The target was an IS30 family transposase from Lactobacillaceae.

Target sequence: LATKSIYNWLNQGRIGFSLNDLPEHGVRQRRNVDQRSKYNQSLGRSIEQRPMMINQRNRIGDFELDTVVGPRGHSKAVLLTLIDRKSRFLWAYRLKDRTTATVNEALTKFLTTFNGPVHSFTVDRSTEFSGLVSLESQYGIKTYYCHAYTLAERGSNERFNRNLRYFYPKGTRFEYISAQDLTTTLLQINQRPFKILDWQTPYQVMLTNLSKNSD

Starting binder sequence: MNKEEAKEFFKLFLEEYEEFKKAGKHEEAKNLVMEFMVAMMQGGNPEDYKAYRKELREIIKDVMKQ

Modelled complex:
Amino acid sequence: LATKSIYNWLNQGRIGFSLNDLPEHGVRQRRNVDQRSKYNQSLGRSIEQRPMMINQRNRIGDFELDTVVGPRGHSKAVLLTLIDRKSRFLWAYRLKDRTTATVNEALTKFLTTFNGPVHSFTVDRSTEFSGLVSLESQYGIKTYYCHAYTLAERGSNERFNRNLRYFYPKGTRFEYISAQDLTTTLLQINQRPFKILDWQTPYQVMLTNLSKNSD
Amino acid sequence: MNKEEAKEFFKLFLEEYEEFKKAGKHEEAKNLVMEFMVAMMQGGNPEDYKAYRKELREIIKDVMKQ
């Protein structure tokens, strides 16, 4: 443990993520309100179109997405969270804001750096997720949109986002959380055994399934 | 992370992986593989790691055979 350098390399900031991702006032575009929400309700696949295998959590690569916000009126930085429905593997990016462009940029990074399959995203109808359809044509990702009132459709995000809230309580200003701190926290969460995984960790389940996939 | 730093990072990963295998430390090897994957996800430049993705998939299969 103490003799290995990769943990030290991660902790020394070799990841290249900057601490100064504070929201800049370079107001690039004003947020589209209401119109984007209405447009979202007409775009994408409804959750009823999600195949049974995704509902049954039969494979890795079907992710639930969400955003975790900072304090109202004080911080625009958020965490974009991704959780794999089978393994409960949890990942997150710190974003300067929750605009459609910022979310899509982070998801593009995920799609190009995650070394496993990504088959689908399941999201709510919030405006930050209004642009996911464009990623489908580029990467073959199916996007499914929850109904506003169906919390059970996204139960994994609610449960595992509370694990993040243990480390980052409400009121946390995410612009001050370094990429190293976030990565360390995510590593700790993914190494915890959970009863719903038959006391395996999300790491163990993900790695097992990655090793079995031919893709 | 630039191209040379990514190459060095992958080399360090491979060296530690092989050391854990030689020592029979299979759980530590599994953890190392996942740590490398998440480092790529957080700070990696996709173009710099594209060449290593196939090797990483083979290492994932190898570590689970133990």
């Amino acid at each position: 443990l103490a003799t290995k350098s990769i943990y030290n390399w991660l902790n020394q900031g070799r990841i290249g993520f900057s601490l100064n991702d504070l929201p800049e006032h370079g107001v690039r575009q004003r947020r589209n309100v209401d119109q984007r929400s209405k447009y979202n309700q007409s775009l994408g696949r409804s959750i009823e179109q999600r195949p049974m295998m995704i509902n049954q959590r039969n494979r890795i690569g079907d992710f639930e997405l969400d955003t975790v916000v900072g304090p109202r009126g004080h911080s625009k930085a958020v965490l974009l969270t991704l959780i794999d429905r089978k393994s409960r593997f949890l990942w997150a990016y710190r974003l300067k804001d929750r605009t459609t462009a910022t979310v899509n940029e982070a998801l593009t990074k995920f799609l190009t750096t995650f070394n496993g399959p990504v088959h689908s995203f399941t999201v709510d109808r919030s405006t930050e997720f209004s642009g996911l359809v464009s990623l489908e044509s580029q990467y073959g990702i199916k996007t499914y949109y929850c109904h506003a009132y169906t919390l059970a459709e996204r139960g994994s995000n609610e449960r595992f986002n509370r694990n993040l809230r243990y480390f980052y309580p409400k009121g946390t200003r995410f612009e001050y959380i370094s990429a190293q701190d976030l990565t360390t926290t995510l590593l700790q969460i993914n190494q915890r055994p959970f009863k719903i995984l038959d006391w395996q960790t999300p790491y163990q389940v993900m790695l097992t399934n990655l090793s079995k996939n031919s893709d | 992370m630039n191209k040379e730093e990514a190459k060095e990072f992958f080399k360090l990963f491979l060296e530690e992986y092989e050391e854990f295998k030689k020592a029979g430390k299979h759980e530590e090897a599994k953890n190392l593989v996942m740590e490398f994957m998440v480092a790529m996800m957080q700070g990696g430049n996709p173009e710099d790691y594209k060449a290593y993705r196939k090797e990483l998939r083979e290492i994932i299969k190898d570590v689970m055979k133990q």

Every structure and binding outcome described here came from computation rather than experiment.

## Variant 1: P46N/R53S

In the binder's third helix, P46 rested against target T112 and T113, while R53 hydrogen-bonded to the backbone of T112 and F114 and engaged N115. With P46N/R53S, predicted affinity stayed about level, and the starting design remained the parent sequence. N46 still touched T112, but S53 only grazed N115. The arginine's hydrogen bonds apparently added little, perhaps because water could readily replace them.

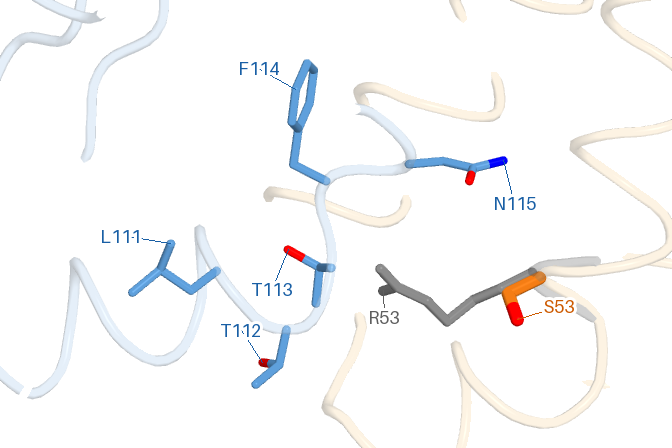
R53S beside target T112, F114 and N115, with the old side chain gray, the new one orange and target residues blue. Here and below, any dashes link polar atoms that lie close in one sampled model; a bond that most other predictions lack is treated as absent in the text.

## Variant 2: K30E

K30, in the binder's second helix, lay against target L207. After K30E, modelled binding deteriorated relative to the parent sequence, which was kept. E30 hardly reached Q204 or L207. Lysine's long hydrocarbon stem can cover a leucine while holding its charge clear, and the shorter, acidic glutamate probably did this less well.

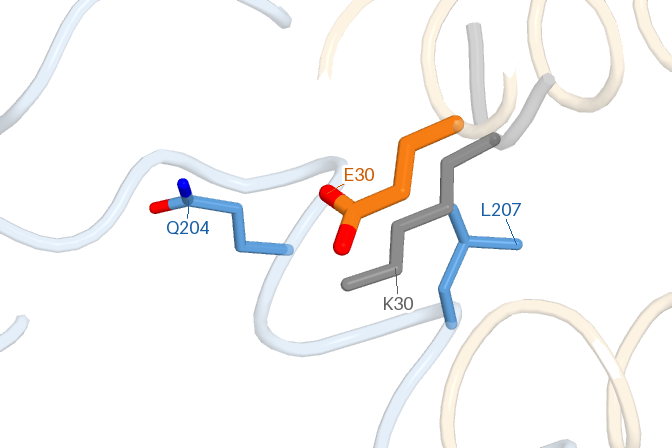
K30E with target Q204 and L207.

## Variant 3: M37F/M41Y

On the second helix, binder M37 touched target F114, N115 and L210, and M41 sat among W91, F110 and F114. The M37F/M41Y variant was predicted to perform far worse than the parent sequence and was dropped. It yielded no reliable bound arrangement. Rigid rings may have crowded a surface that flexible methionines could follow, although neither mutation could be blamed individually.

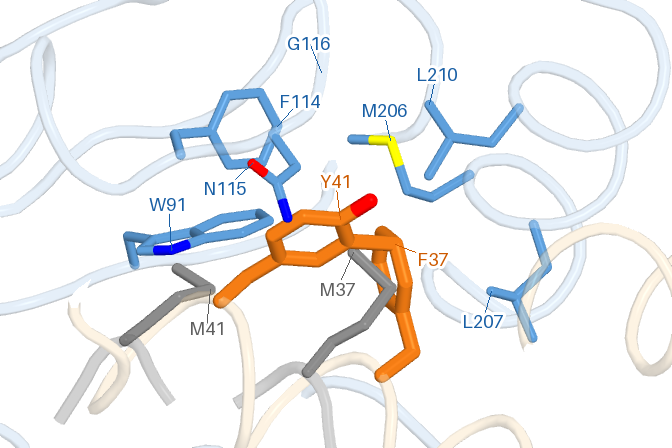
M37F/M41Y near target W91, F114, N115 and L210.

## Variant 4: E16Q

E16, in the binder's first helix, contacted target S5. E16Q left predicted affinity essentially flat, so the parent sequence stood. Q16 merely brushed target A2 and T3, while binder E5 picked up a contact with W9. The negative charge seemed dispensable in this background.

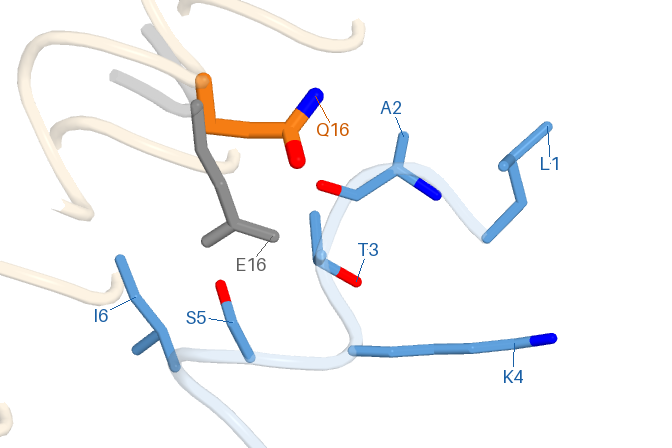
E16Q alongside target A2, T3 and S5.

## Variant 5: M41Q

Binder M41 nestled against target W91, F110 and F114, with its backbone hydrogen-bonded to Y93. With M41Q, computed binding improved, and this variant became the parent sequence.

Q41 preserved the aromatic contacts and added hydrogen bonds to Y93, T113 and the backbone of F110 and F114. Glutamine has roughly methionine's reach but ends in an amide, which probably suited a pocket lined with both rings and polar groups. Contacts also shifted elsewhere, with binder E16 gaining hydrogen bonds to target K4 and S5.

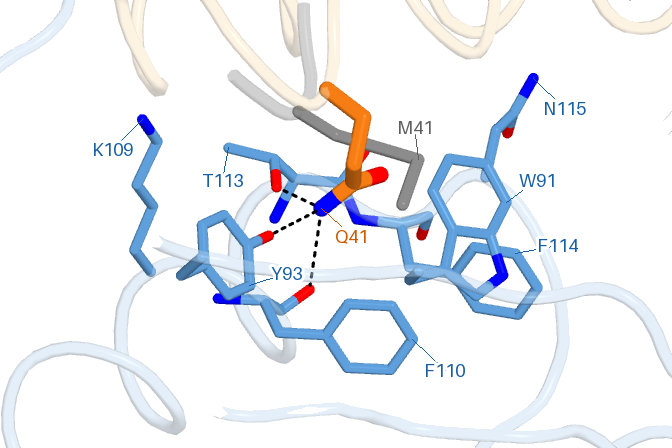
M41Q among target W91, Y93, F110, T113 and F114.

## Variant 6: V38N

V38, in the binder's second helix, fitted against target F89, W91, L186 and L187. The V38N variant fared far worse than the parent sequence in the prediction and was discarded. N38 formed hydrogen bonds to Y203 and the backbone of T183, but of the hydrophobic partners it retained only W91. The new bonds probably could not repay the lost packing and the cost of stripping water from an amide in so oily a site.

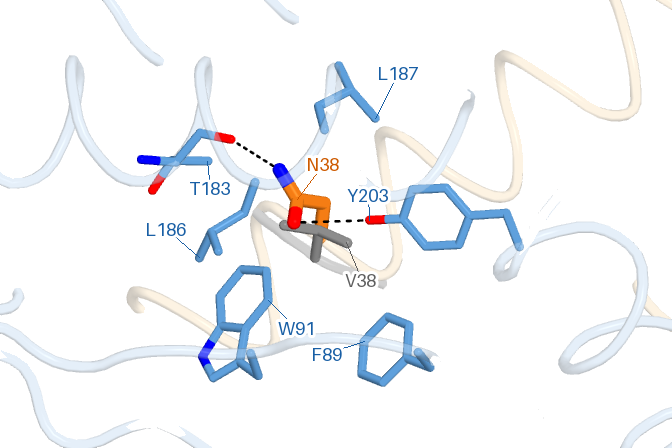
V38N with target F89, W91, T183, L186, L187 and Y203.

## Variant 7: Q42I

Farther along that helix, binder Q42 hydrogen-bonded to the backbone of target A92 and leaned on T183 and L186. Q42I sent predicted affinity sharply down, and the parent sequence was retained. I42 kept the T183 and L186 contacts and a main-chain hydrogen bond to K109, but its nonpolar side chain could not bond to A92. That loss, or an awkward fit of the branched side chain, may have been costly in this setting.

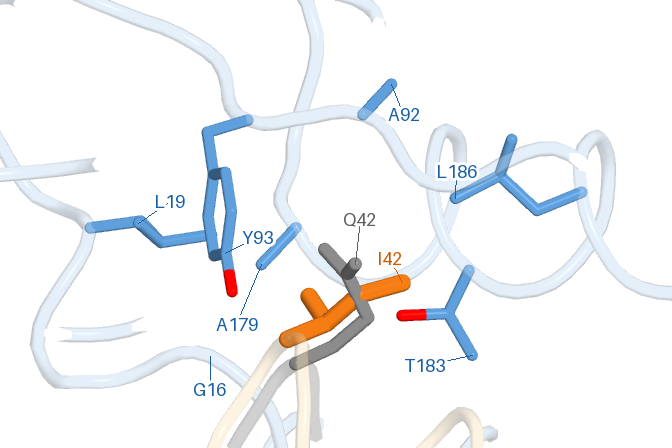
Q42I near target A92, T183 and L186.

## Variant 8: E35D/Q42V

Binder E35, also on the second helix, touched target A2, I6, L187 and Y203 and hydrogen-bonded to T3 and Q191. Q42 still spanned A92, T183 and L186. Modelled binding improved with E35D/Q42V, which became the new parent sequence.

The shorter D35 stayed against L187 and Y203 and formed a hydrogen bond to the latter, while V42 settled near A179 and L182. Valine, like isoleucine, gave up the A92 bond, so that bond was evidently not indispensable. Shorter side chains may have let the helix seat differently, but the contribution of each mutation remained unresolved.

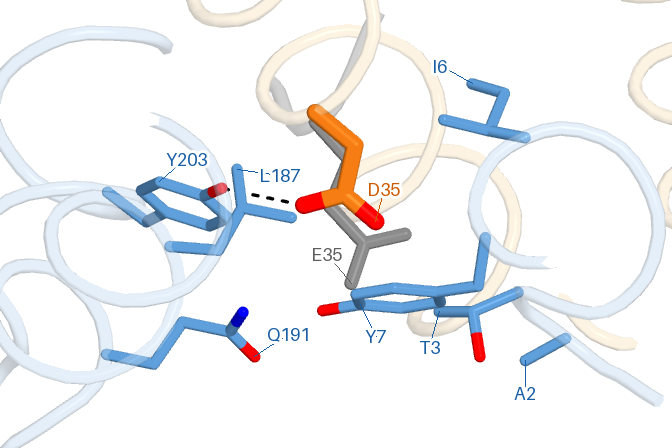
E35D with target T3, L187, Q191 and Y203.

## Variant 9: M1R/F36L/M64L

At the binder's N-terminus, M1 contacted target I15, G16 and F17. Binder F36 only skimmed I6, and M64, on the third helix, covered L207, T208 and S211. M1R/F36L/M64L was predicted to perform much worse than the parent sequence and was set aside.

R1 found no lasting partner, L36 remained marginal, and L64 lost T208. Reduced packing at both ends of the binder could have contributed, as could a change in its own core on losing the phenylalanine.

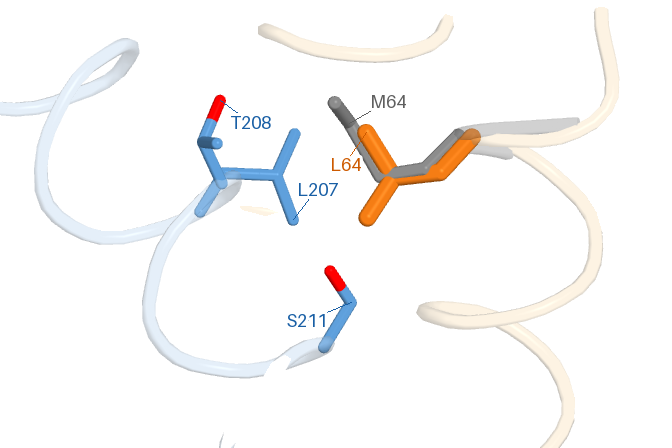
M64L against target L207, T208 and S211.

## Variant 10: F9Y/I60L

F9, on the binder's first helix, lay against target I6, W9 and I15, and I60, on the third, against L207, L210 and S211. Predicted affinity fell steeply with F9Y/I60L, leaving the parent sequence in place. The complex could not be modelled with confidence, so contacts offered no explanation. A hydroxyl added to a hydrophobic patch and altered branching at position 60 were both plausible liabilities.

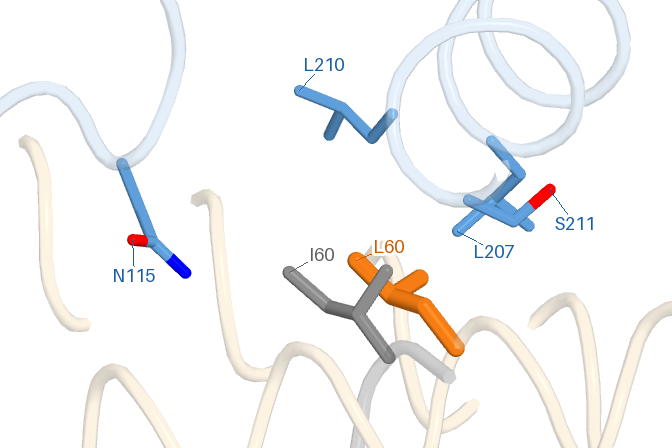
I60L near target L207, L210 and S211.

## Variant 11: L12F/E16D/I60L

Binder L12 touched target W9, E16 hydrogen-bonded to S5, and I60 sat against L207, L210 and S211. With L12F/E16D/I60L, computed binding deteriorated greatly, and the mutations were not kept.

F12 made no persistent contact, D16 touched S5 without the hydrogen bond, and L60 held only L210. I60L had now appeared in two much weaker predictions, suggesting that isoleucine's shape mattered, although the mutation was never tested alone.

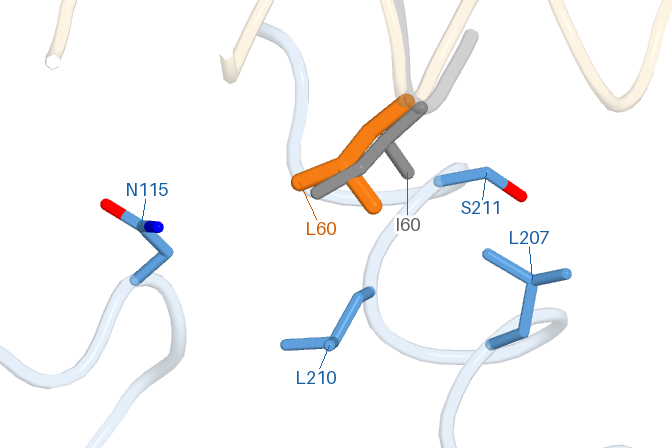
I60L with target N115, L207, L210 and S211.

## Variant 12: M37A

In the current parent sequence, binder M37 reached target W91 and L210. The M37A variant performed worse in the prediction and was not adopted. A37 scarcely met W91 and had lost L210. A lone methyl group probably left too much of this hydrophobic surface uncovered.

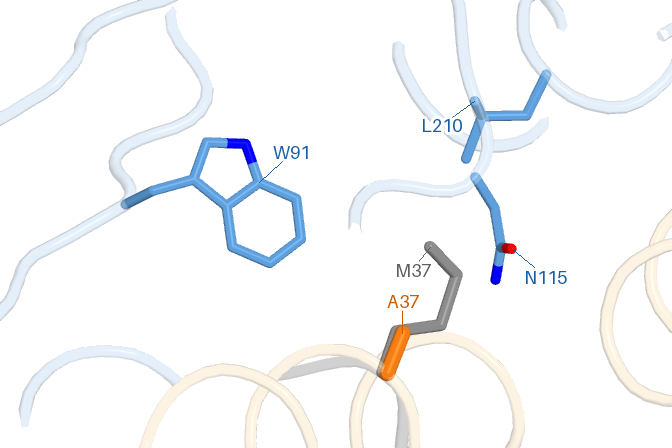
M37A beside target W91 and L210.

## Variant 13: E15K/M37I/G43Q

Binder E15, on the first helix, had no regular target partner. M37 bridged target W91 and L210, and G43, late in the second helix, just brushed F17. Predicted affinity rose with E15K/M37I/G43Q, and the parent sequence took on all three mutations.

K15 likewise made no stable contact, and I37 kept W91 but not L210. Q43 lay against A179 and Q180 and hydrogen-bonded to T183, filling space that glycine had left empty. This was the most visible gain, though it was not isolated from the other mutations.

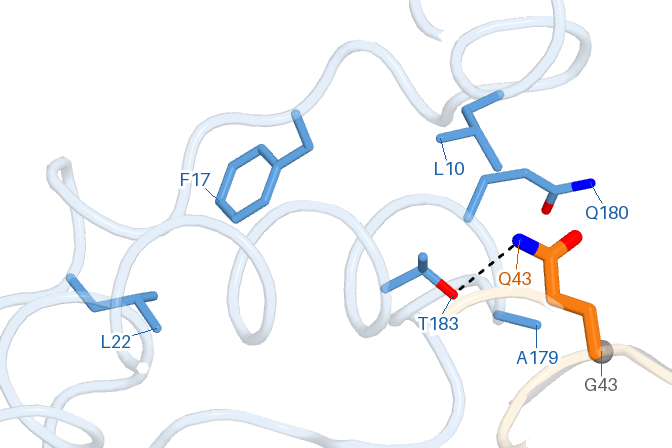
G43Q with target F17, A179, Q180 and T183.

## Variant 14: L32V/M34T

On the binder's second helix, L32 contacted target I6, and M34 reached F89, Y203, M206 and L207. Modelled binding was far poorer for L32V/M34T than for the parent sequence, which was kept. No dependable complex emerged. Both replacements were shorter and branched close to the backbone, so they may have left hydrophobic gaps, destabilized the helix, or both.

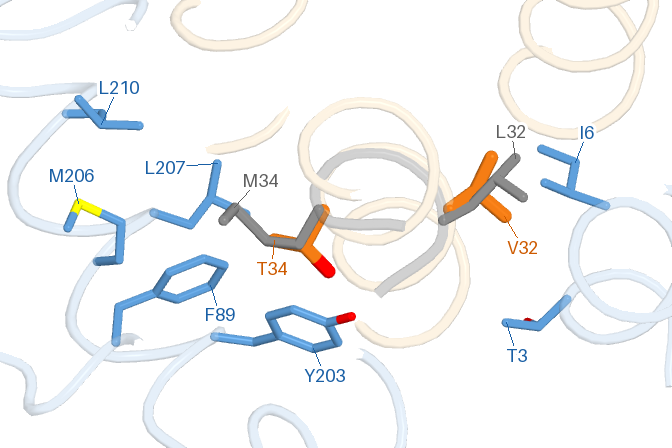
L32V/M34T near target I6, F89, Y203, M206 and L207.

## Variant 15: Q41T

Binder Q41 sat against target W91, F110, T113 and F114 and hydrogen-bonded to Y93 and T113. The Q41T variant was predicted to perform on par with the parent sequence and did not replace it. T41 maintained the aromatic contacts and bonded to Y93 and T113 through its backbone. Binder P46 and L56 also gained contacts with target T112 and N115, respectively. The pocket thus seemed to accept a smaller polar residue, perhaps helped by these adjustments.

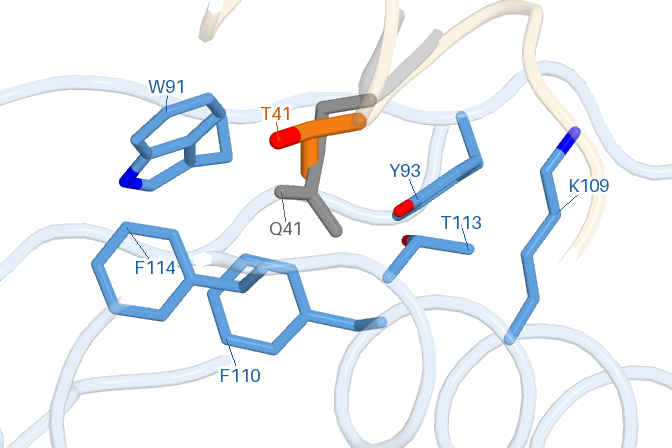
Q41T among target W91, Y93, F110, T113 and F114.

## Variant 16: F13Y/E19R

In the binder's first helix, F13 rested on target I6, and E19 only glanced off A2. F13Y/E19R lowered predicted affinity and was not carried forward. Neither new residue held a consistent target contact, and binder E16 lost contacts with S5 and I6. The first helix may have shifted, but either mutation could have been responsible.

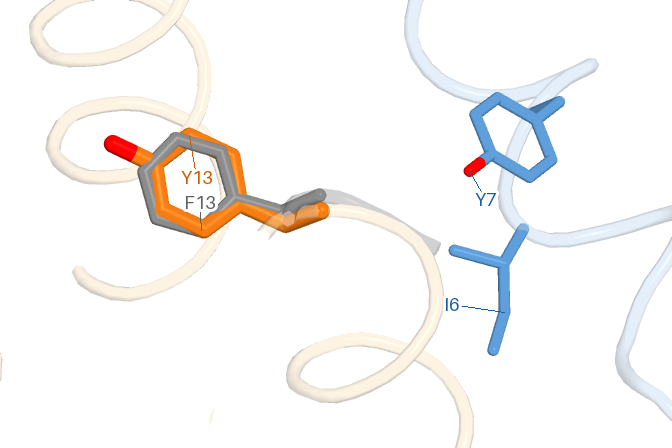
F13Y beside target I6 and Y7.

## What the predictions favored

The best design was variant 13, which carried E15K/E35D/M37I/M41Q/Q42V/G43Q relative to the starting binder and was predicted to bind far better, with a confidently modelled interface.

Final binder sequence: MNKEEAKEFFKLFLKEYEEFKKAGKHEEAKNLVMDFIVAMQVQGNPEDYKAYRKELREIIKDVMKQ

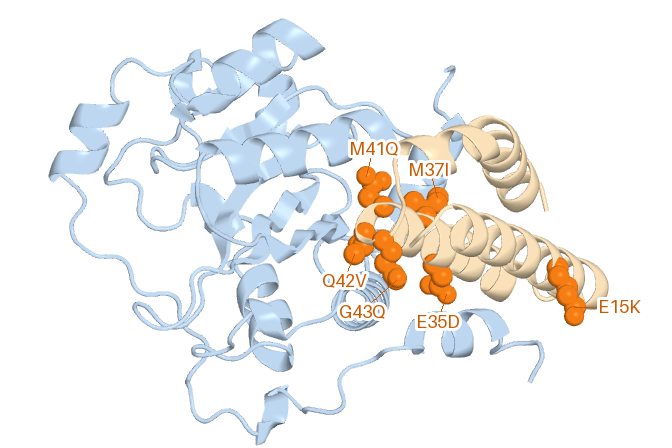
The final complex, with the target pale blue, the binder pale orange and side chains that differ from the start shown as orange spheres.

The binder's second helix carried the center of the interface. The predictions favored hydrophobic residues there: V38 against target F89, W91, L186 and L187, M34 against F89, Y203, M206 and L207, and methionine or isoleucine at binder position 37 against W91. Position 41 favored a neutral polar residue, glutamine or threonine, that could touch the target's aromatic rings and bond to Y93 and T113. Binder D35 near target Y203, a compact V42, and Q43 bonding to target T183 belonged to improved variants, though each arrived with other mutations.

On the flanks, the favored design covered target I6 with binder F9, F13 and L32, and the L207 to S211 stretch with binder K30, I60 and M64. Binder R53 and the charge on E16 appeared negotiable in the starting design.

The single mutations to avoid, according to the predictions, were glutamate at binder position 30, alanine at 37, asparagine at 38 and, at least alongside E35, isoleucine at 42. Paired aromatic rings at 37 and 41, shorter side chains at 32 and 34 together, and combinations containing I60L were also disfavored. Added hydrogen bonds appeared to help where the surrounding hydrophobic packing was preserved.